# Nanobody variants against a Flavobacteriaceae deaminase domain protein

The target was a CMP/dCMP-type deaminase domain-containing protein from Flavobacteriaceae.

Target sequence: MQDFTQYMEICEALAESALSKGNSMVGSLILLDGKIVAKAEETATSKKDISCHAEMEVIRKARKIIGKNMSGAILISNKEPCVMCSYSIRFHRIDTVIYKAKSKHLGGCSGHFNLLTSNQVPKEWGPPVTCIQIKK

Starting nanobody, numbered sequentially along the chain: EVQLVESGGGVVQPGGSLRLSCAASGFTFPLYIMSWVRQAPGKGPEWVSRINPFGTTTYYADSVKGRFTISRDNSKNTLYLQMNSLRPEDTALYYCARWSSARKEVDSSSQGTLVTVSS

The two are predicted to dock like this:
């Protein structure tokens, strides 16, 4: 049985780092072929840029290493990606999203704007993302 | 060291069924895309099926769609291929393979198990 607890602990540490800097408590990482290729914390307040969610930052970093097509990648975040992050996740063909805390309003897996799991996105974006919540 | 060991091959009549298993070790199996590949006598390798790390998305070659089912049990580090409605043209050496998403190619495979479909 695969245990993703170690990766979630890394995300939580990144989230605490973000909070200590006045940002939202969110941390994310991306795995490819069993290796961490990027890690990031939320920096929206620090950078005065609402688009600087942890998921967006980690995708920006991963793109420099593995390019636009992230097929087979697993994104792990301590919080469910919002609709903005879900667009980017789906567009980059990330295969699986693992999260701990549900998003209150605009979650891409469990909310009304379920961009990650919808079949109604452009065919070019590939199949629905596998969403897994870790309740721990 | 990556190890993939398959079993379940054999001789079966047309219309029959077989289930192949592939035991994985030496890597974190749940983090990888896995696939089945076959090679018929005198022919090159043919991709058969692919499954994402959590078993929720599967893909099949047109020649086997509707007849074969790929699955995995991540708690046992095992990949499966259920083959139904077998035909003589399914006769081949079947092997399981680990996919490298970074290299976009198979980077490890088993030695293969022979499936013979004949009357």
């Amino acid at each position: 049985m695969q245990d993703f607890t170690q990766y979630m602990e890394i995300c939580e540490a990144l989230a605490e780092s973000a909070l200590s800097k006045g940002n939202s408590m969110v941390g994310s990482l991306i795995l490819l072929d069993g290796k961490i290729v990027a890690k990031a914390e939320e920096t929206a307040t620090s950078k005065k840029d609402i688009s600087c969610h942890a998921e967006m930052e980690v995708i920006r970093k991963a793109r420099k290493i593995i390019g636009k097509n992230m097929s087979g990648a697993i994104l792990i975040s301590n919080k469910e990606p919002c609709v903005m992050c879900s667009y980017s996740i789906r567009f980059h063909r990330i295969d699986t999203v693992i999260y701990k805390a549900k998003s209150k309003h605009l979650g891409g897996c469990s909310g009304h704007f379920n961009l990650l799991t919808s079949n109604q996105v452009p065919k070019e974006w590939g199949p629905p993302v596998t969403c897994i919540q870790i309740k721990k | 060291e990556v190890q993939l060991v398959e079993s379940g091959g054999g001789v079966v009549q047309p219309g029959g069924s077989l289930r192949l298993s592939c035991a994985a070790s030496g890597f974190t199996f749940p983090l990888y895309i896995m696939s089945w590949v076959r090679q018929a006598p005198g022919k090159g390798p043919e991709w058969v099926s692919r499954i994402n790390p959590f078993g929720t998305t599967t893909y099949y070659a047109d020649s086997v769609k509707g007849r074969f089912t790929i699955s995995r049990d991540n708690s046992k580090n095992t990949l499966y291929l259920q083959m139904n409605s077998l035909r003589p043209e399914d006769t081949a050496l079947y092997y399981c393979a680990r996919w490298s998403s970074a290299r976009k190619e198979v980077d490890s495979s088993s030695q293969g198990t022979l499936v013979t479909v004949s009357s």

All structures and binding effects described here came from computation rather than measurement.

## 1. L31I

Binder Leu31, which lay against target Phe4 and Gly34, was changed to isoleucine. The variant underperformed the starting design in silico, and the start remained the baseline. No reliable bound arrangement emerged. Since both residues are equally large and hydrophobic, the likely problem was shape: isoleucine branches closer to the backbone.

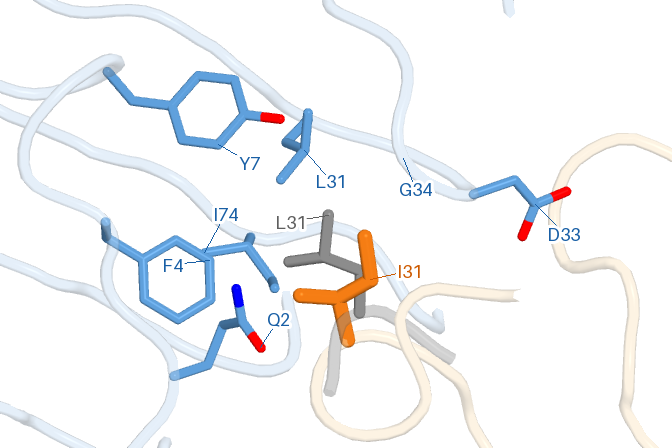
L31I near target Phe4, Tyr7 and Gly34, with the old side chain gray, the new one orange and target residues blue. Here and below, any dashes link polar atoms that lie close in one sampled model; a bond that most other predictions lack is treated as absent in the text.

## 2. Y32F and S101D

Binder Tyr32 rested on target Asp33 and hydrogen-bonded to its backbone, while binder Ser101 touched target Leu32 and bonded to Asp33 through its own backbone. Combining Y32F with S101D gave a predicted loss. The complex could not be modelled with confidence. A new carboxylate may have been repelled by target Asp33, though this variant alone could not separate the edits.

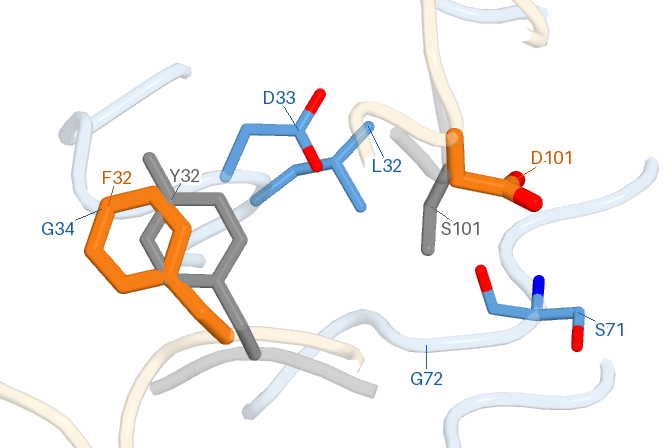
Y32F and S101D beside target Leu32, Asp33, Gly34 and Ser71.

## 3. Y32F

On its own, Y32F removed the binder hydroxyl that had bonded to the backbone of target Asp33. Predicted binding was stronger, and the variant became the baseline. Phe32 lay against target Asp33 and Gly34, suggesting that the ring mattered more than the hydrogen bond. The result also pointed to S101D as the liability in variant 2.

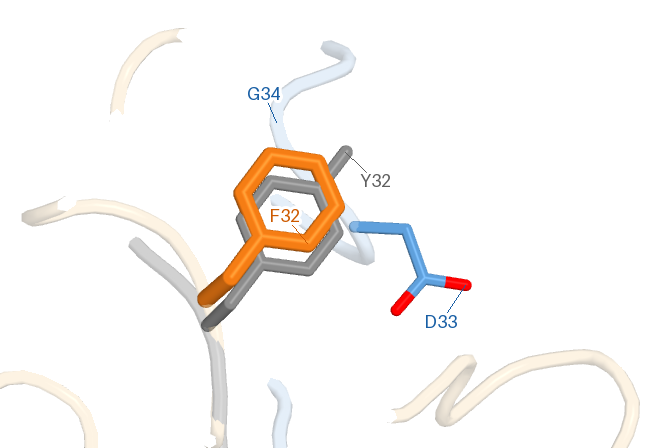
Y32F with target Asp33 and Gly34.

## 4. P30Y

Binder Pro30, which had no consistent target contact in the baseline, became tyrosine. This brought a predicted gain and was carried forward. Tyr30 packed against target Gln2 and Phe4 and hydrogen-bonded to the backbone of Asp3, while binder Phe54 picked up contact with target Gln2. The larger side chain probably helped by reaching the target's N-terminal loop.

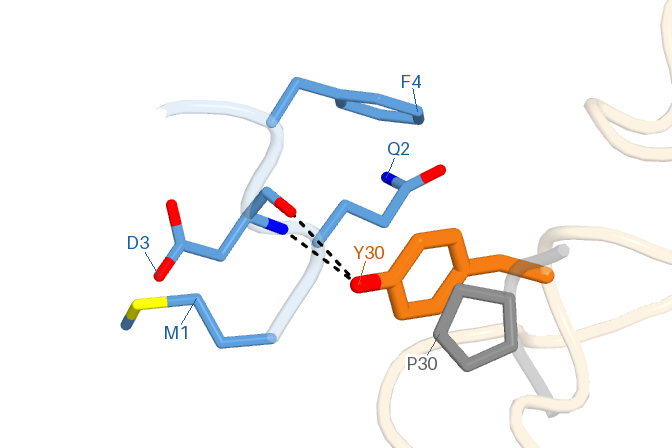
P30Y beside target Met1, Gln2, Asp3 and Phe4.

## 5. S101Y and K104H

Binder Ser101 touched target Leu32 and hydrogen-bonded with Asp33 and the backbone of Ser71; binder Lys104 only grazed target Asn69. With S101Y and K104H together, predicted binding was much weaker, and neither was kept. No dependable pose was found. Tyrosine may have crowded the space that serine occupied, but the histidine could also have contributed.

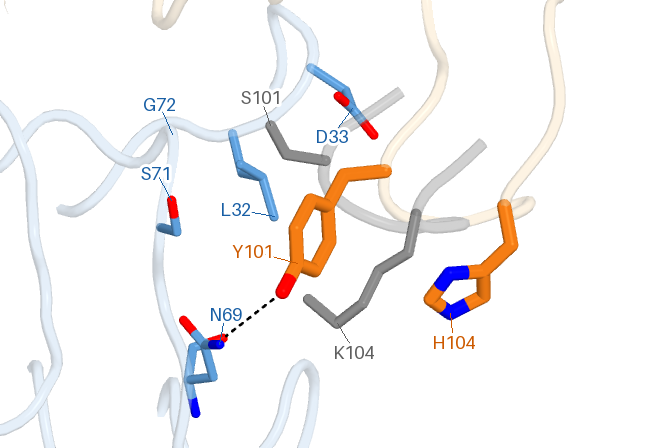
S101Y and K104H near target Leu32, Asp33, Asn69 and Ser71.

## 6. F32T and S100R

F32T replaced the binder ring resting on target Asp33, and S100R replaced a serine hydrogen-bonded to the same residue. The pair underperformed by a wide margin in silico. The binder's placement became uncertain, so there was no evidence of a salt bridge from arginine. Lost aromatic packing, added bulk at position 100, or both could have been responsible.

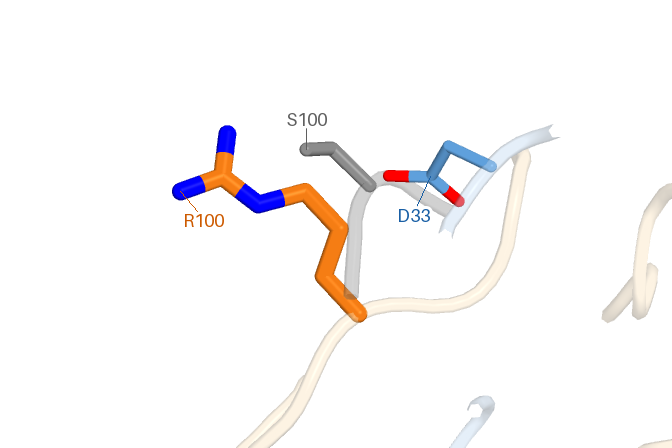
S100R with target Asp33.

## 7. Y30N

Asparagine replaced binder Tyr30, which had contacted target Gln2 and Phe4 and bonded to the Asp3 backbone. The result was a predicted loss, so tyrosine stayed. Asn30 still touched Gln2 and Phe4 but lacked the hydrogen bond, and target Gln2 now met binder Thr28 instead of Phe54. Asparagine probably offered too little reach and surface for this loop.

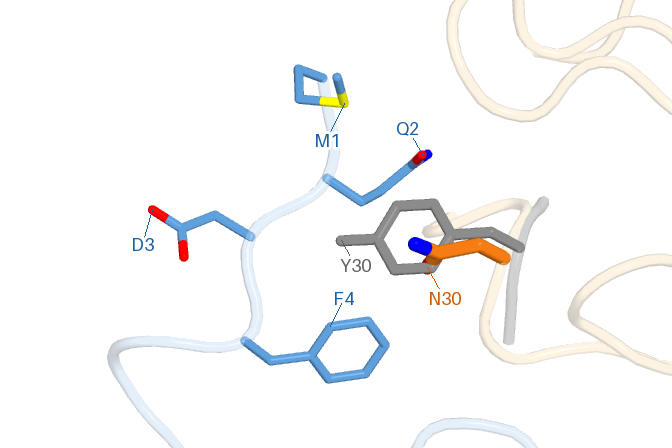
Y30N beside target Gln2, Asp3 and Phe4.

## 8. Y59I

Binder Tyr59, which only brushed target Pro127, was changed to isoleucine. Predicted binding was essentially unchanged, and the baseline was retained. Ile59 made no lasting target contact, consistent with a peripheral position. Binder Phe54 also lost touch with target Gln2, apparently at little cost.

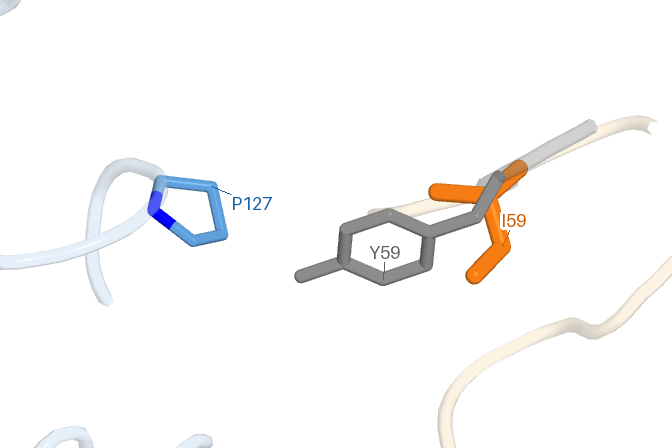
Y59I near target Pro127.

## 9. F54I and S101N

F54I altered a binder residue lying against target Gln2, Phe4, Thr96 and Ile132, while S101N altered the serine contacting target Leu32, Asp33 and Ser71. The variant outperformed the baseline in silico, and both edits were carried forward.

Ile54 retained only the contacts with target Phe4 and Thr96. Asn101 kept the hydrogen bonds to Asp33 and Ser71 but no longer touched Leu32. Elsewhere, binder Leu31 gained a backbone-to-backbone hydrogen bond with target Gly34, and binder Pro53 met target Gly72. The binder loops may have settled closer to the target, although neither edit could be credited alone.

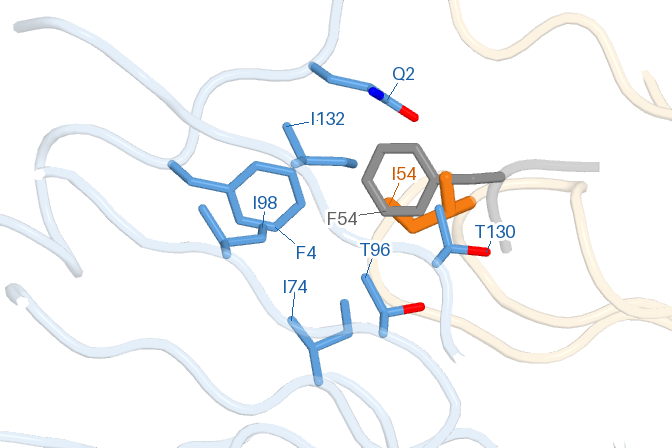
F54I among target Gln2, Phe4, Thr96 and Ile132.

## 10. P53L

Leucine replaced binder Pro53, which sat against target Gly72 and Ile74. A large predicted loss followed, and proline was retained. No convincing complex was obtained. Leucine may have been too bulky for this close approach, or the loop may have relied on proline's rigidity.

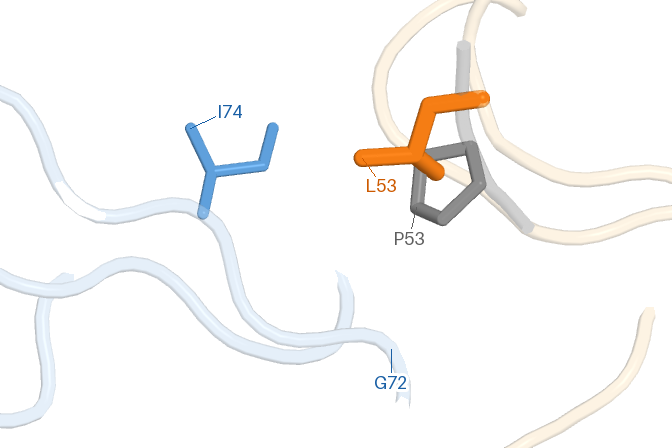
P53L with target Gly72 and Ile74.

## 11. Y30I and L31F

Binder Tyr30 now covered target Met1 through Phe4 and bonded to the Asp3 backbone; binder Leu31 contacted target Phe4, Tyr7 and Gly34. The variant carrying Y30I and L31F underperformed heavily in silico and was dropped. Its binding geometry was unresolved. Isoleucine could not supply a side-chain hydrogen bond and phenylalanine may have overfilled the leucine site, but their separate effects were unknown.

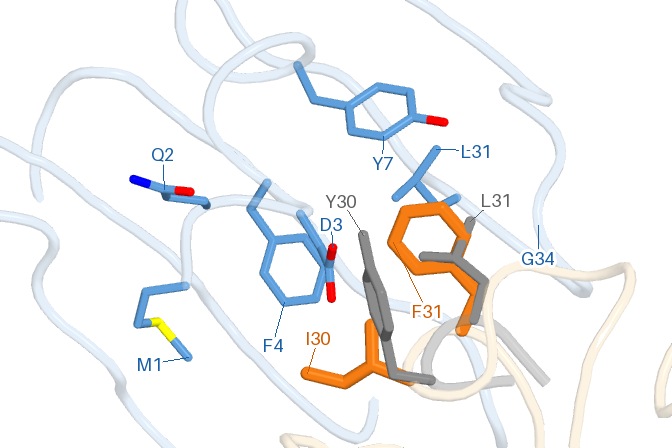
Y30I and L31F near target Met1 through Phe4, Tyr7 and Gly34.

## 12. L31H

L31H put a polar ring where the binder's leucine had packed against target Phe4, Tyr7 and Gly34. Predicted binding was far weaker than for the baseline. His31 touched Tyr7, Gly34 and the target's own Leu31, but lost Phe4 and the backbone bond to Gly34. Binder Pro53 also separated from target Ile74, suggesting that the ring disturbed how the neighbouring loop was seated.

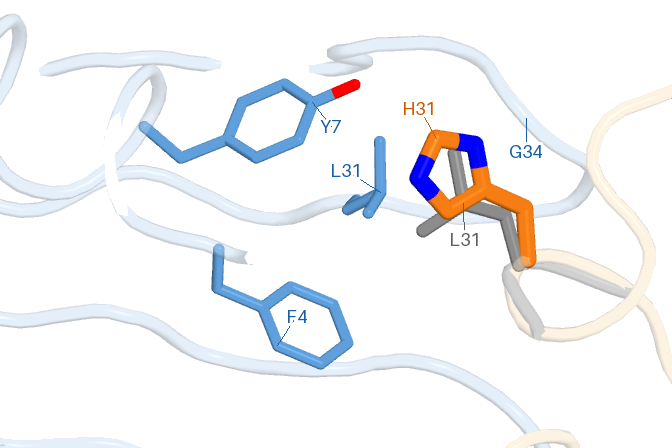
L31H among target Phe4, Tyr7, Leu31 and Gly34.

## 13. R50H and S100K

Binder Arg50 hydrogen-bonded to target Ser71, and binder Ser100 to target Asp33. Together, R50H and S100K produced a predicted loss and were not adopted. His50 had no stable target contact, and Lys100 lay against Asp33 without a hydrogen bond. Opposite charge apparently did not make up for the lost bonds, though the cost could not be assigned to either edit.

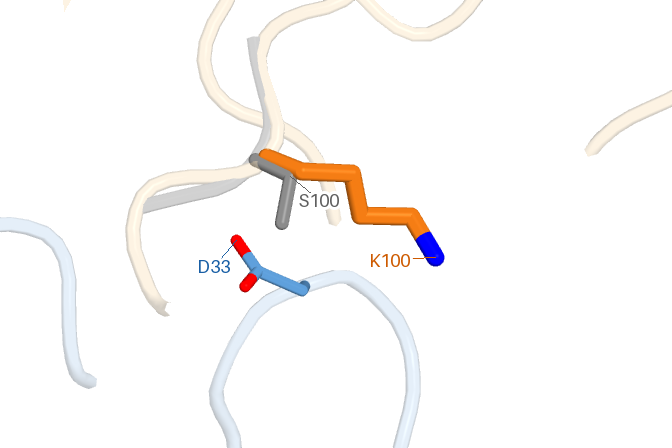
S100K with target Asp33.

## 14. T56R

Binder Thr56, which both touched and hydrogen-bonded to target Thr130, became arginine. In silico, this variant underperformed the baseline. Arg56 kept the packing but lost the bond. A short hydroxyl-bearing side chain probably matched the distance to this target strand better than a long, flexible one.

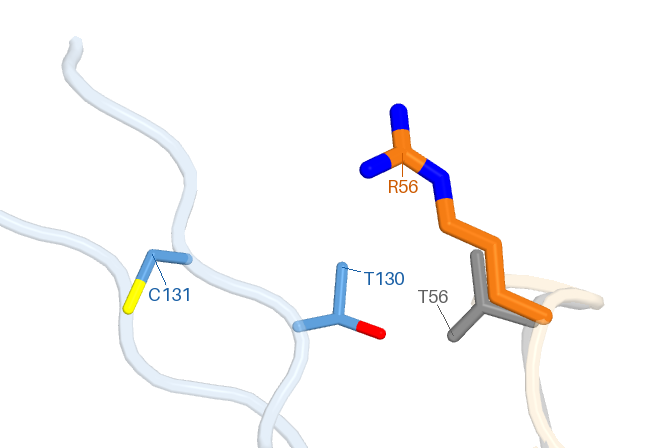
T56R beside target Thr130 and Cys131.

## 15. L31Q

Glutamine took the place of binder Leu31 against target Phe4, Tyr7 and Gly34. Predicted binding was weaker, and leucine stayed. Gln31 formed a hydrogen bond to Tyr7 and still touched Gly34, but gave up the packing on both aromatic rings and the backbone bond. Binder Pro53 again lost target Ile74. The new polar contact seemingly did not repay the lost hydrophobic fit.

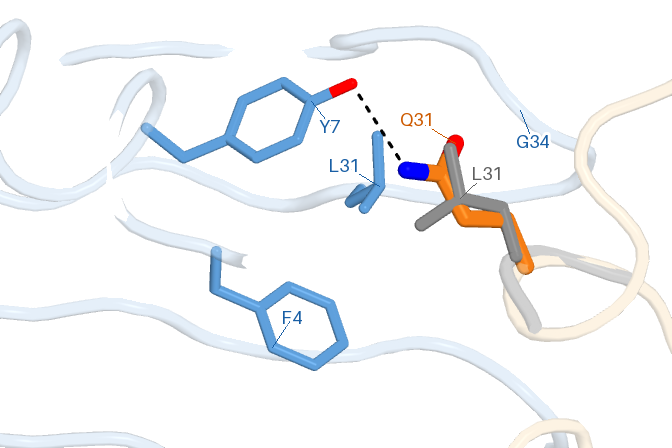
L31Q among target Phe4, Tyr7, Leu31 and Gly34.

## 16. L31Y

L31Y introduced a large ring where binder Leu31 met target Phe4, Tyr7 and Gly34. The predicted loss was large, leaving the baseline unchanged. No trustworthy pose was available to explain it. Crowding seemed plausible, since every variant with a ring here fared much worse than its baseline, whereas isoleucine and glutamine cost less.

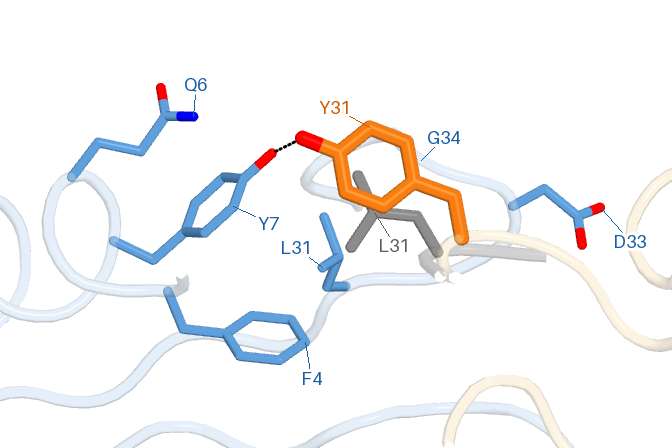
L31Y near target Phe4, Gln6, Tyr7 and Gly34.

## Overall design and target preferences

The best design was variant 9, carrying P30Y, Y32F, F54I and S101N. Its predicted binding was much stronger than that of the start, and its interface was modelled with confidence.

Final sequence: EVQLVESGGGVVQPGGSLRLSCAASGFTFYLFIMSWVRQAPGKGPEWVSRINPIGTTTYYADSVKGRFTISRDNSKNTLYLQMNSLRPEDTALYYCARWSNARKEVDSSSQGTLVTVSS

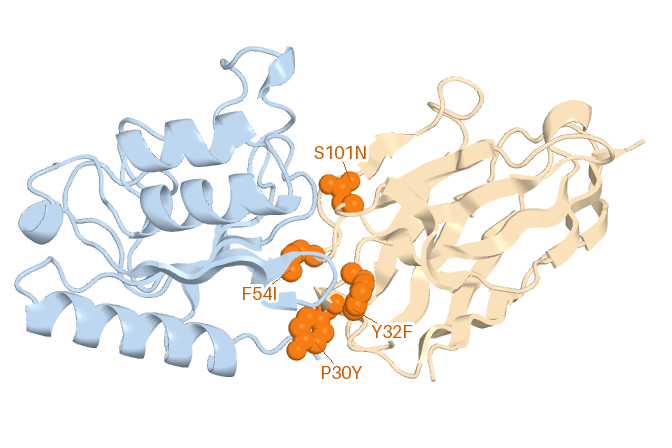
The whole final complex, with the target pale blue, the binder pale orange and side chains that differ from the start as orange spheres.

The predictions favored well-fitted packing at binder positions 30 to 32: tyrosine at 30 along the target's N-terminal loop, leucine at 31 against target Phe4, Tyr7 and Gly34, and phenylalanine at 32 over target Asp33 and Gly34. They also favored proline at 53 against target Gly72 and Ile74. Binder Ile54 and Asn101 were supported only as a pair.

Around that packing, the preferred design kept hydrogen bonds from binder Thr56 to target Thr130, from binder Arg50 and Asn101 to target Ser71, and from binder Ser100 and the backbone at 101 and 102 to target Asp33. Contacts from binder Ile33, Asn52 and Asn74 to target Gly72, Asp95 and Gln2, respectively, were present but untested, and position 59 appeared tolerant.

The predictions argued against rings, polar groups or β-branching at binder position 31, asparagine at 30, leucine at 53 and arginine at 56. They also disfavored aspartate at 101 and, on the less certain evidence of paired edits, tyrosine at 101 and long basic residues at 100. At those two positions beside target Asp33, they favored small, neutral, polar side chains.